# Side-chain swaps in a nanobody against Vibrio GTP cyclohydrolase

The nanobody covered a patch of Vibrio GTP cyclohydrolase where a helical face meets neighbouring strands and a loop, with hydrophobic side chains lying among charged ones. All structures and binding outcomes here were computed predictions, not measurements.

Target: MFIVSITYTSEMSKIDKYLEEHISYLDKYYEKGSFIASGRKVPRTGGVILATAGNRGDLEQILDEDPFKVHHLADYEIIEFIPTKSAPELASLVQSNG

Starting nanobody: QVQLQESGGGLVQPGGSLRLSCAASGRPLSGISVGWFRQAPGKGREFVASILALFGITDYTDSVKGRFTISRDNAKNTMYLQMNNLKPEDTATYYCARIFDWGPYHEAKAASHWGQGTQVTVSS

In silico complex, binder last:
Amino acid sequence: MFIVSITYTSEMSKIDKYLEEHISYLDKYYEKGSFIASGRKVPRTGGVILATAGNRGDLEQILDEDPFKVHHLADYEIIEFIPTKSAPELASLVQSNG
Amino acid sequence: QVQLQESGGGLVQPGGSLRLSCAASGRPLSGISVGWFRQAPGKGREFVASILALFGITDYTDSVKGRFTISRDNAKNTMYLQMNNLKPEDTATYYCARIFDWGPYHEAKAASHWGQGTQVTVSS
């Protein structure tokens, strides 16, 4: 399982221009089951995605489709972890997944 | 794509109450962040309230805190704005919209899929 930390490296006016496309991109990968949760950082310096993928390379291909990455607007940091415990409503996160 | 349609506006006396509805179609409301904006004559659209997709986190503009309550009913695929203790300053066309929850979602430029609007008039 992965945590993706996205940090903006461009002017907020340019980030705002691509927000709708970015949200549509997130919708695509929520629908496919790759993205579990995401949100905007506080303060508004980027965002965070909780994701599943077969491996890091599969995730990197998914992230390469992000409009923010396509237009070079942000830096991406990937943290891989093995989910060993969760709250009951998130129990599927500790199982292998597809 | 989501389509949004407002209803429930009307004429009300100061201190009165109204409940606005925003019916969603095309996709579940539970999977998107949505909000209410309002526009008085000669002004831009201003943020009123929002409810985020995950956990239903709500936010309000200062002038409506304690008087307005945003909620949603996922079974009916409908968002609501309960407006209590209405004031003449609340007179506006009220719109519901999908919010870009990574953006400055208190601003109209971070919203899309606008409804047609419903008029609220608070007059003695």

Residues are numbered sequentially along each chain, not by an antibody scheme. Each mutant was built from and compared with the parent, the best design up to that point.

## W102Y

In CDR3, W102 lay against target I6, H22, I23, L26, S38, G39, R40, G47, I49 and F68, and made a backbone hydrogen bond to R44. Swapping it for tyrosine was predicted to be strongly deleterious. No reliable binding mode emerged. A smaller ring with a hydroxyl probably could not fill this largely hydrophobic pocket as the indole had.

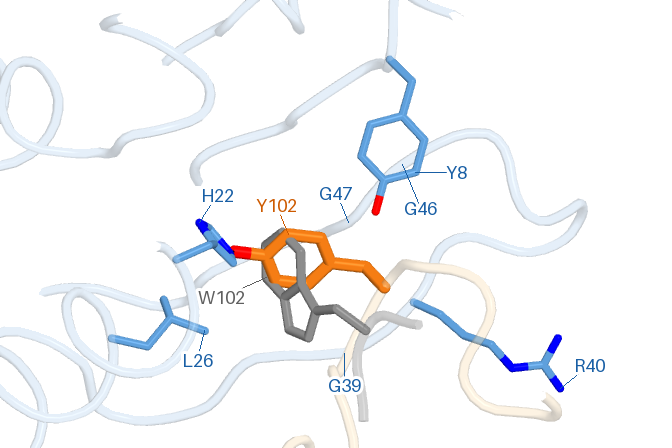
W102Y near target H22, L26 and R40, with the old side chain gray, the new one orange and target residues blue. Only one of the repeated predictions is pictured each time, with dashes for its possible hydrogen bonds; the discussion ignores those that don't recur across predictions.

## F100L+W102I

This mutant replaced W102 together with CDR3 residue F100, which rested on target helix residues L19, E20 and I23. The pair was predicted to be highly deleterious, and the complex could not be modelled with confidence. Given the tyrosine result, losing the indole was the likelier cause.

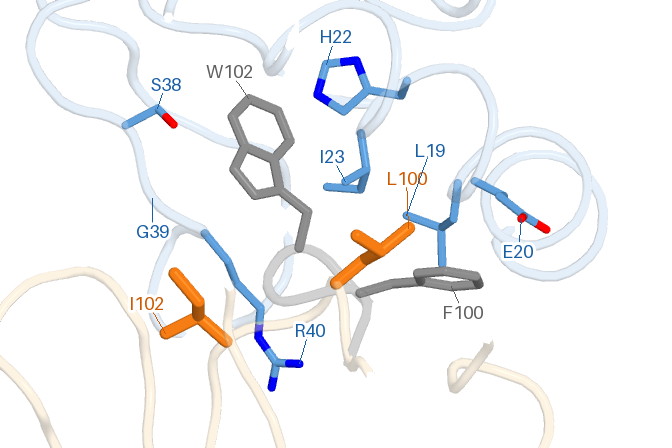
F100L+W102I overlaid on the parent's pose, near target L19, H22, I23 and R40.

## Y105P+H106R

Further along CDR3, Y105 leaned on target R40, while H106 had no consistent partner. These swaps were predicted to be beneficial and entered the parent. P105 only grazed R40, and R106 made no lasting contact. Target R40 lost its packing with binder W102, and its hydrogen bond moved from the backbone of binder G103 to that of D101. Proline may have stiffened the loop favorably, although neither swap was tested alone.

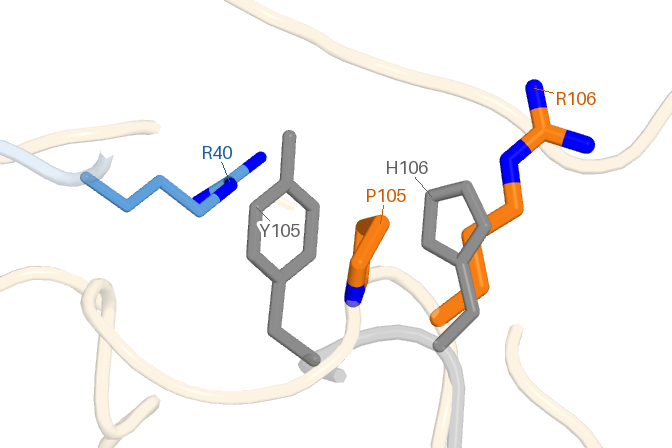
Y105P+H106R beside target R40.

## R98H+G103Y

Binder R98 formed a salt bridge with target D27, and G103 brushed target L19, R40 and R44. The prediction for this mutant was strongly deleterious, with no dependable pose. A mostly uncharged histidine would weaken the bridge, and tyrosine might crowd the loop; either could have been responsible.

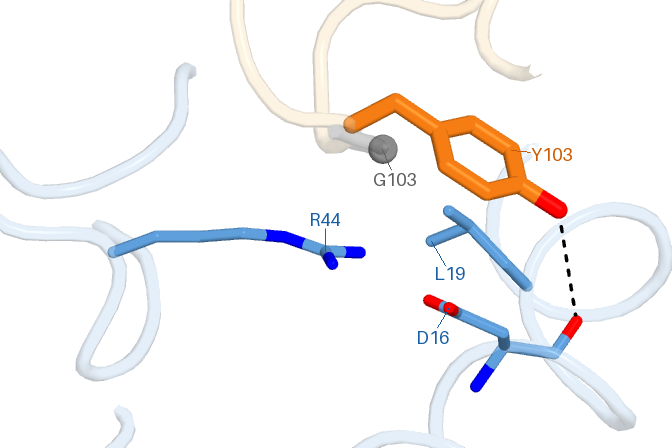
G103Y, from R98H+G103Y, near target D16, L19 and R44.

## R27W+G103L+K109R

Besides G103, this mutant changed two salt-bridging residues: CDR1 R27, paired with target D27, and CDR3 K109, paired with target D16. It was predicted to be severely deleterious. In a shifted pose, W27 lay on target Y30 and E31, L103 reached Y8, M12, I15 and L19, and R109 kept the D16 bridge. Binder D101 gained a salt bridge to target R40, but F100 left E20 and W102 left I23. The new contacts apparently did not repay the disturbed fit and the bridge lost by R27.

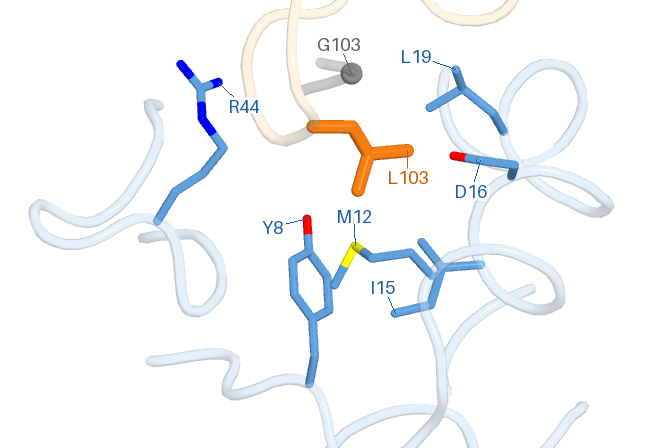
G103L, from R27W+G103L+K109R, near target Y8, M12, I15 and L19.

## F100Y+D101W+G103I

These swaps surrounded W102, replacing F100 on the target helix, D101 with its backbone bond to target R40, and the lightly contacting G103. Together they were predicted to be strongly deleterious. No credible complex formed, perhaps because the added bulk kept W102 from seating.

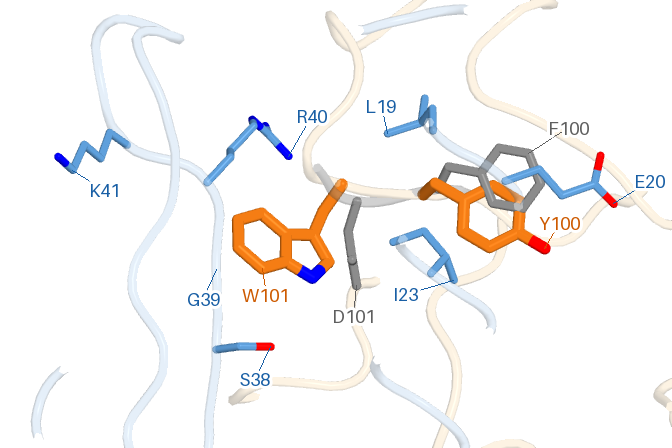
F100Y+D101W, from the mutant also carrying G103I, overlaid on the parent's pose near target L19, I23 and R40.

## S33N+F100L+R106G

Of these binder residues, only F100 steadily touched the target, at L19, E20 and I23; S33 lay in CDR1 and R106 in CDR3. A large deleterious effect was predicted, and the pose became uncertain. The contacts did not identify a cause, though glycine may have loosened CDR3.

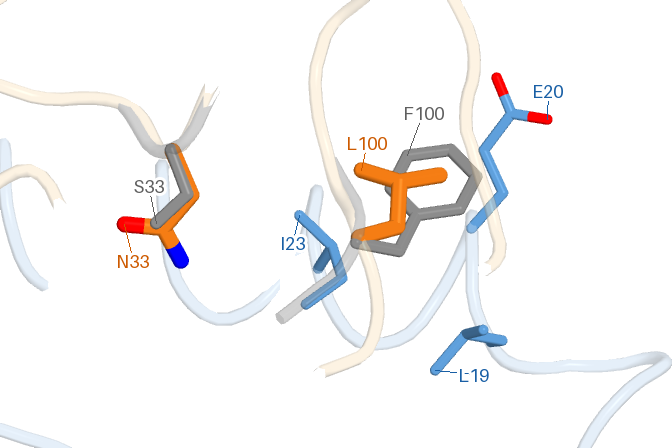
S33N+F100L, from the mutant also carrying R106G, overlaid on the parent's pose near target L19, E20 and I23.

## R27P+F100Y+P105I

In the parent, R27 bridged to target D27, F100 covered the helix and P105 skimmed target R40. Replacing all three was predicted to be highly deleterious. Y100 kept the helix contacts and hydrogen-bonded to E20, I105 lay against R40, and the bond to R40 returned from binder D101 to G103. P27 had no steady partner, so the missing salt bridge may have outweighed these additions.

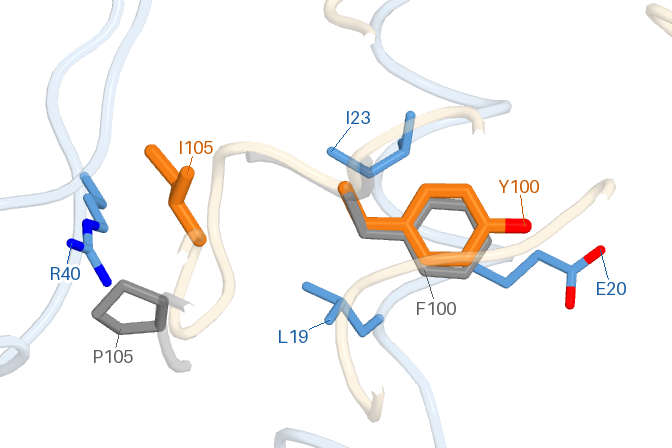
F100Y+P105I, from the mutant also carrying R27P, near target L19, E20, I23 and R40.

## R27H+F100A

This pair altered the R27 bridge to target D27 and the F100 ring on the helix. It was predicted to be strongly deleterious. H27 made no stable contact, A100 retained target L19 and I23 but not E20, and W102 exchanged I23 for G46. Lost charge pairing and thinner hydrophobic cover plausibly both contributed.

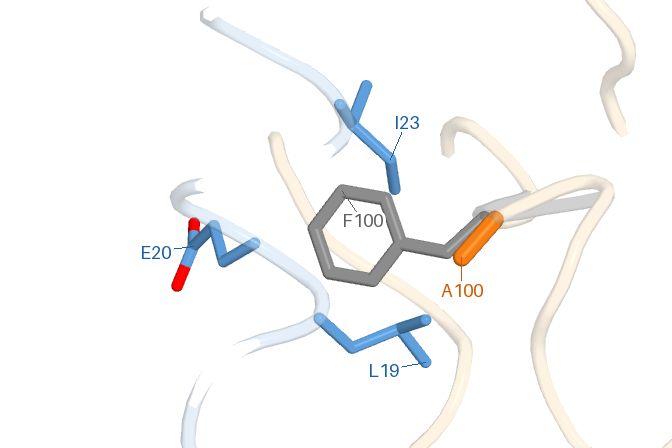
F100A, from R27H+F100A, near target L19, E20 and I23.

## R27Y+K109Y+A110L

R27 and K109 paired with target D27 and D16, while A110 in CDR3 just reached target L19. The combination was predicted to be severely deleterious and gave no trustworthy pose. It removed both salt bridges and added bulk beside the helix, effects that could not be separated here.

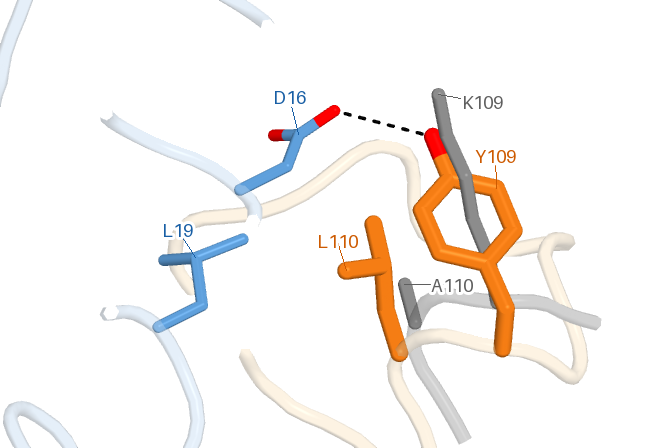
K109Y+A110L, from the mutant also carrying R27Y, near target D16 and L19.

## G31T

Binder G31, in CDR1, had no regular contact with the target. Threonine there was predicted to be beneficial and was carried forward. T31 also lacked a steady partner, so contacts did not explain the gain. Replacing a flexible glycine may have helped to order CDR1.

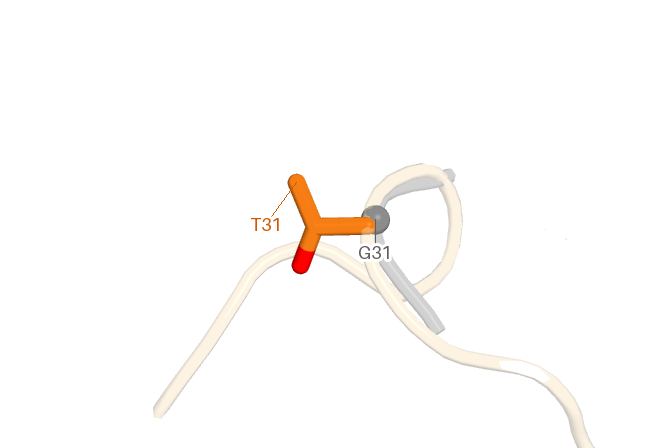
G31T, with no target residue close enough to be drawn.

## K109N

This swap isolated K109, the partner of target D16. It was predicted to be neutral, and the parent kept its lysine. N109 made no persistent contact, suggesting that the bridge contributed little, as is common for solvent-exposed ion pairs.

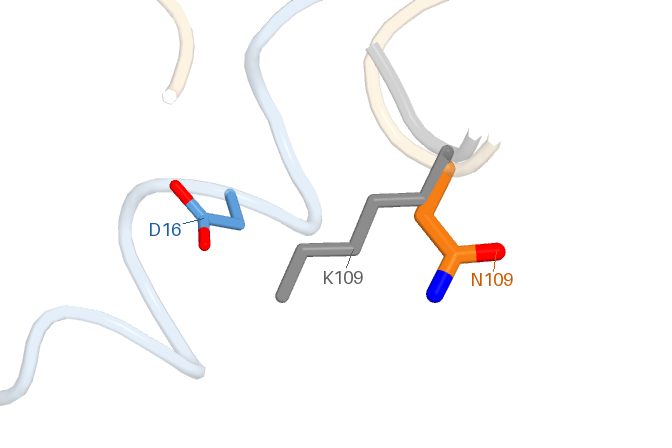
K109N beside target D16.

## G103W

G103, in light contact with target L19, R40 and R44, was now changed alone. Tryptophan was predicted to be strongly deleterious, leaving no convincing pose. The loop probably needed either the small size or the backbone freedom of glycine, consistent with every earlier mutant at this position.

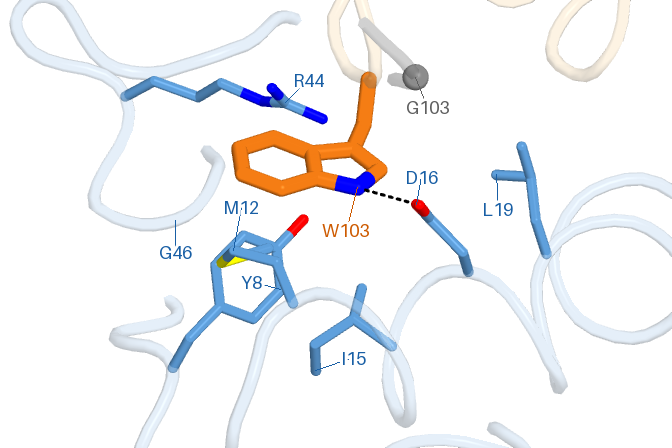
G103W near target Y8, M12, L19 and R44.

## L29I+I99V+F100L

Neither L29 in CDR1 nor I99 in CDR3 steadily contacted the target, whereas F100 lay on L19, E20 and I23. The three swaps were predicted to be beneficial, and this mutant became the parent. L100 preserved the helix contacts, while I29 and V99 gained none. No single swap could be credited, but an aromatic ring was evidently unnecessary at position 100. The earlier losses with F100L therefore probably owed more to its companion swaps.

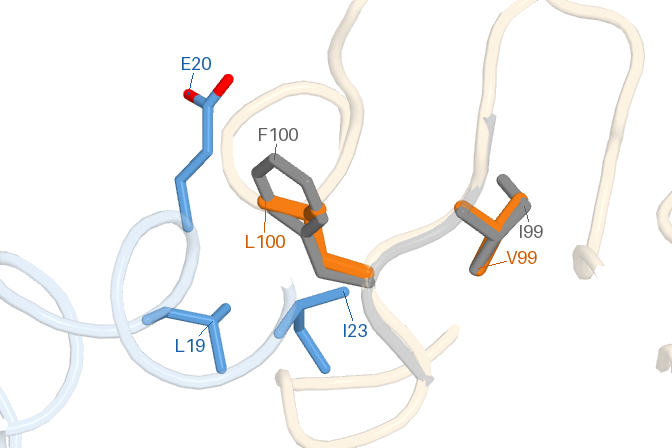
I99V+F100L, from the mutant also carrying L29I, near target L19, E20 and I23.

## R27L+L100V+G103R

By now R27 bridged to both target D27 and E31, L100 covered the helix, and G103 still brushed L19, R40 and R44. Changing them together was predicted to be highly deleterious. No pose was reliable. Possible causes were the lost bridges, the shorter reach of valine, and a bulky positive charge beside target R40 and R44.

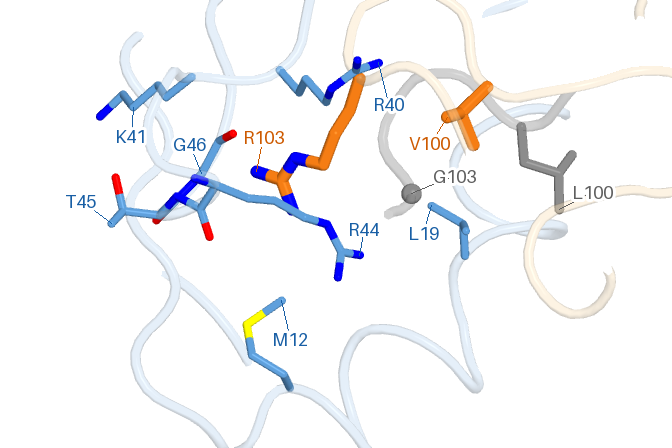
L100V+G103R, from the mutant also carrying R27L, overlaid on the parent's pose near target L19, R40 and R44.

## L100T+P104T+P105T

L100 sat on the helix, P104 grazed target D16 and R44, and P105 grazed R40. For the triple threonine mutant, the prediction was strongly deleterious, without a well-defined complex. Hydrophobic packing probably suffered at position 100, and removing both prolines may have relaxed the loop.

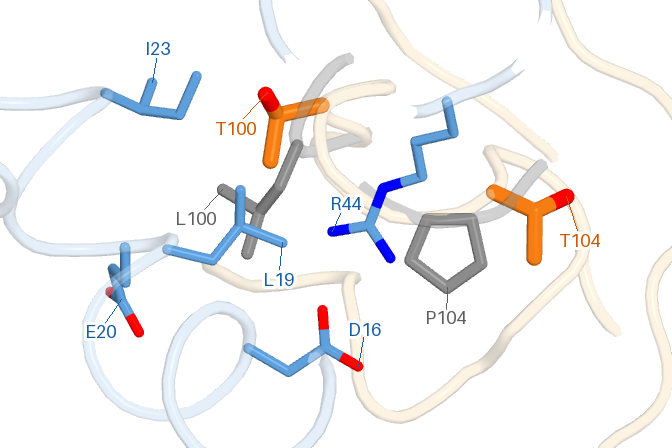
L100T+P104T, from the mutant also carrying P105T, overlaid on the parent's pose near target D16, L19, I23 and R44.

## The resulting design and what the target favors

The best design carried L29I+G31T+I99V+F100L+Y105P+H106R. Its interface was modelled confidently, and it was predicted to bind far better than the starting nanobody.

Final nanobody: QVQLQESGGGLVQPGGSLRLSCAASGRPISTISVGWFRQAPGKGREFVASILALFGITDYTDSVKGRFTISRDNAKNTMYLQMNNLKPEDTATYYCARVLDWGPPREAKAASHWGQGTQVTVSS

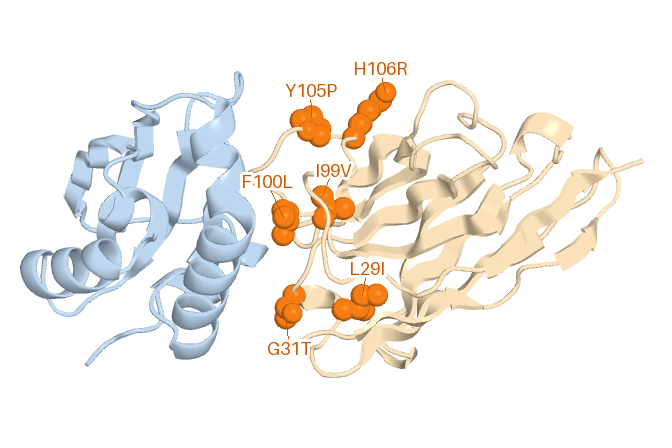
The whole final complex, with the target pale blue, the binder pale orange and side chains differing from the start as orange spheres.

The predictions favored a CDR3 anchored by tryptophan at 102, in the pocket lined by target I6, H22, I23, L26, I49 and F68. Beside it they favored leucine or phenylalanine at 100 over target L19 and I23, glycine at 103, and backbone hydrogen bonds from binder D101 and W102 to target R40 and R44. Arginines at binder 27 and 98 suited the acidic patch around target D27, although each was replaced only in combination. The K109 bridge appeared dispensable.

The predicted gains came with little new contact, suggesting that loop shape mattered, with T31 and possibly the prolines at 104 and 105 supporting it. The predictions argued against shrinking W102 or adding bulk at 103 and, less directly, against small side chains at 100 or removing either arginine that faced target D27.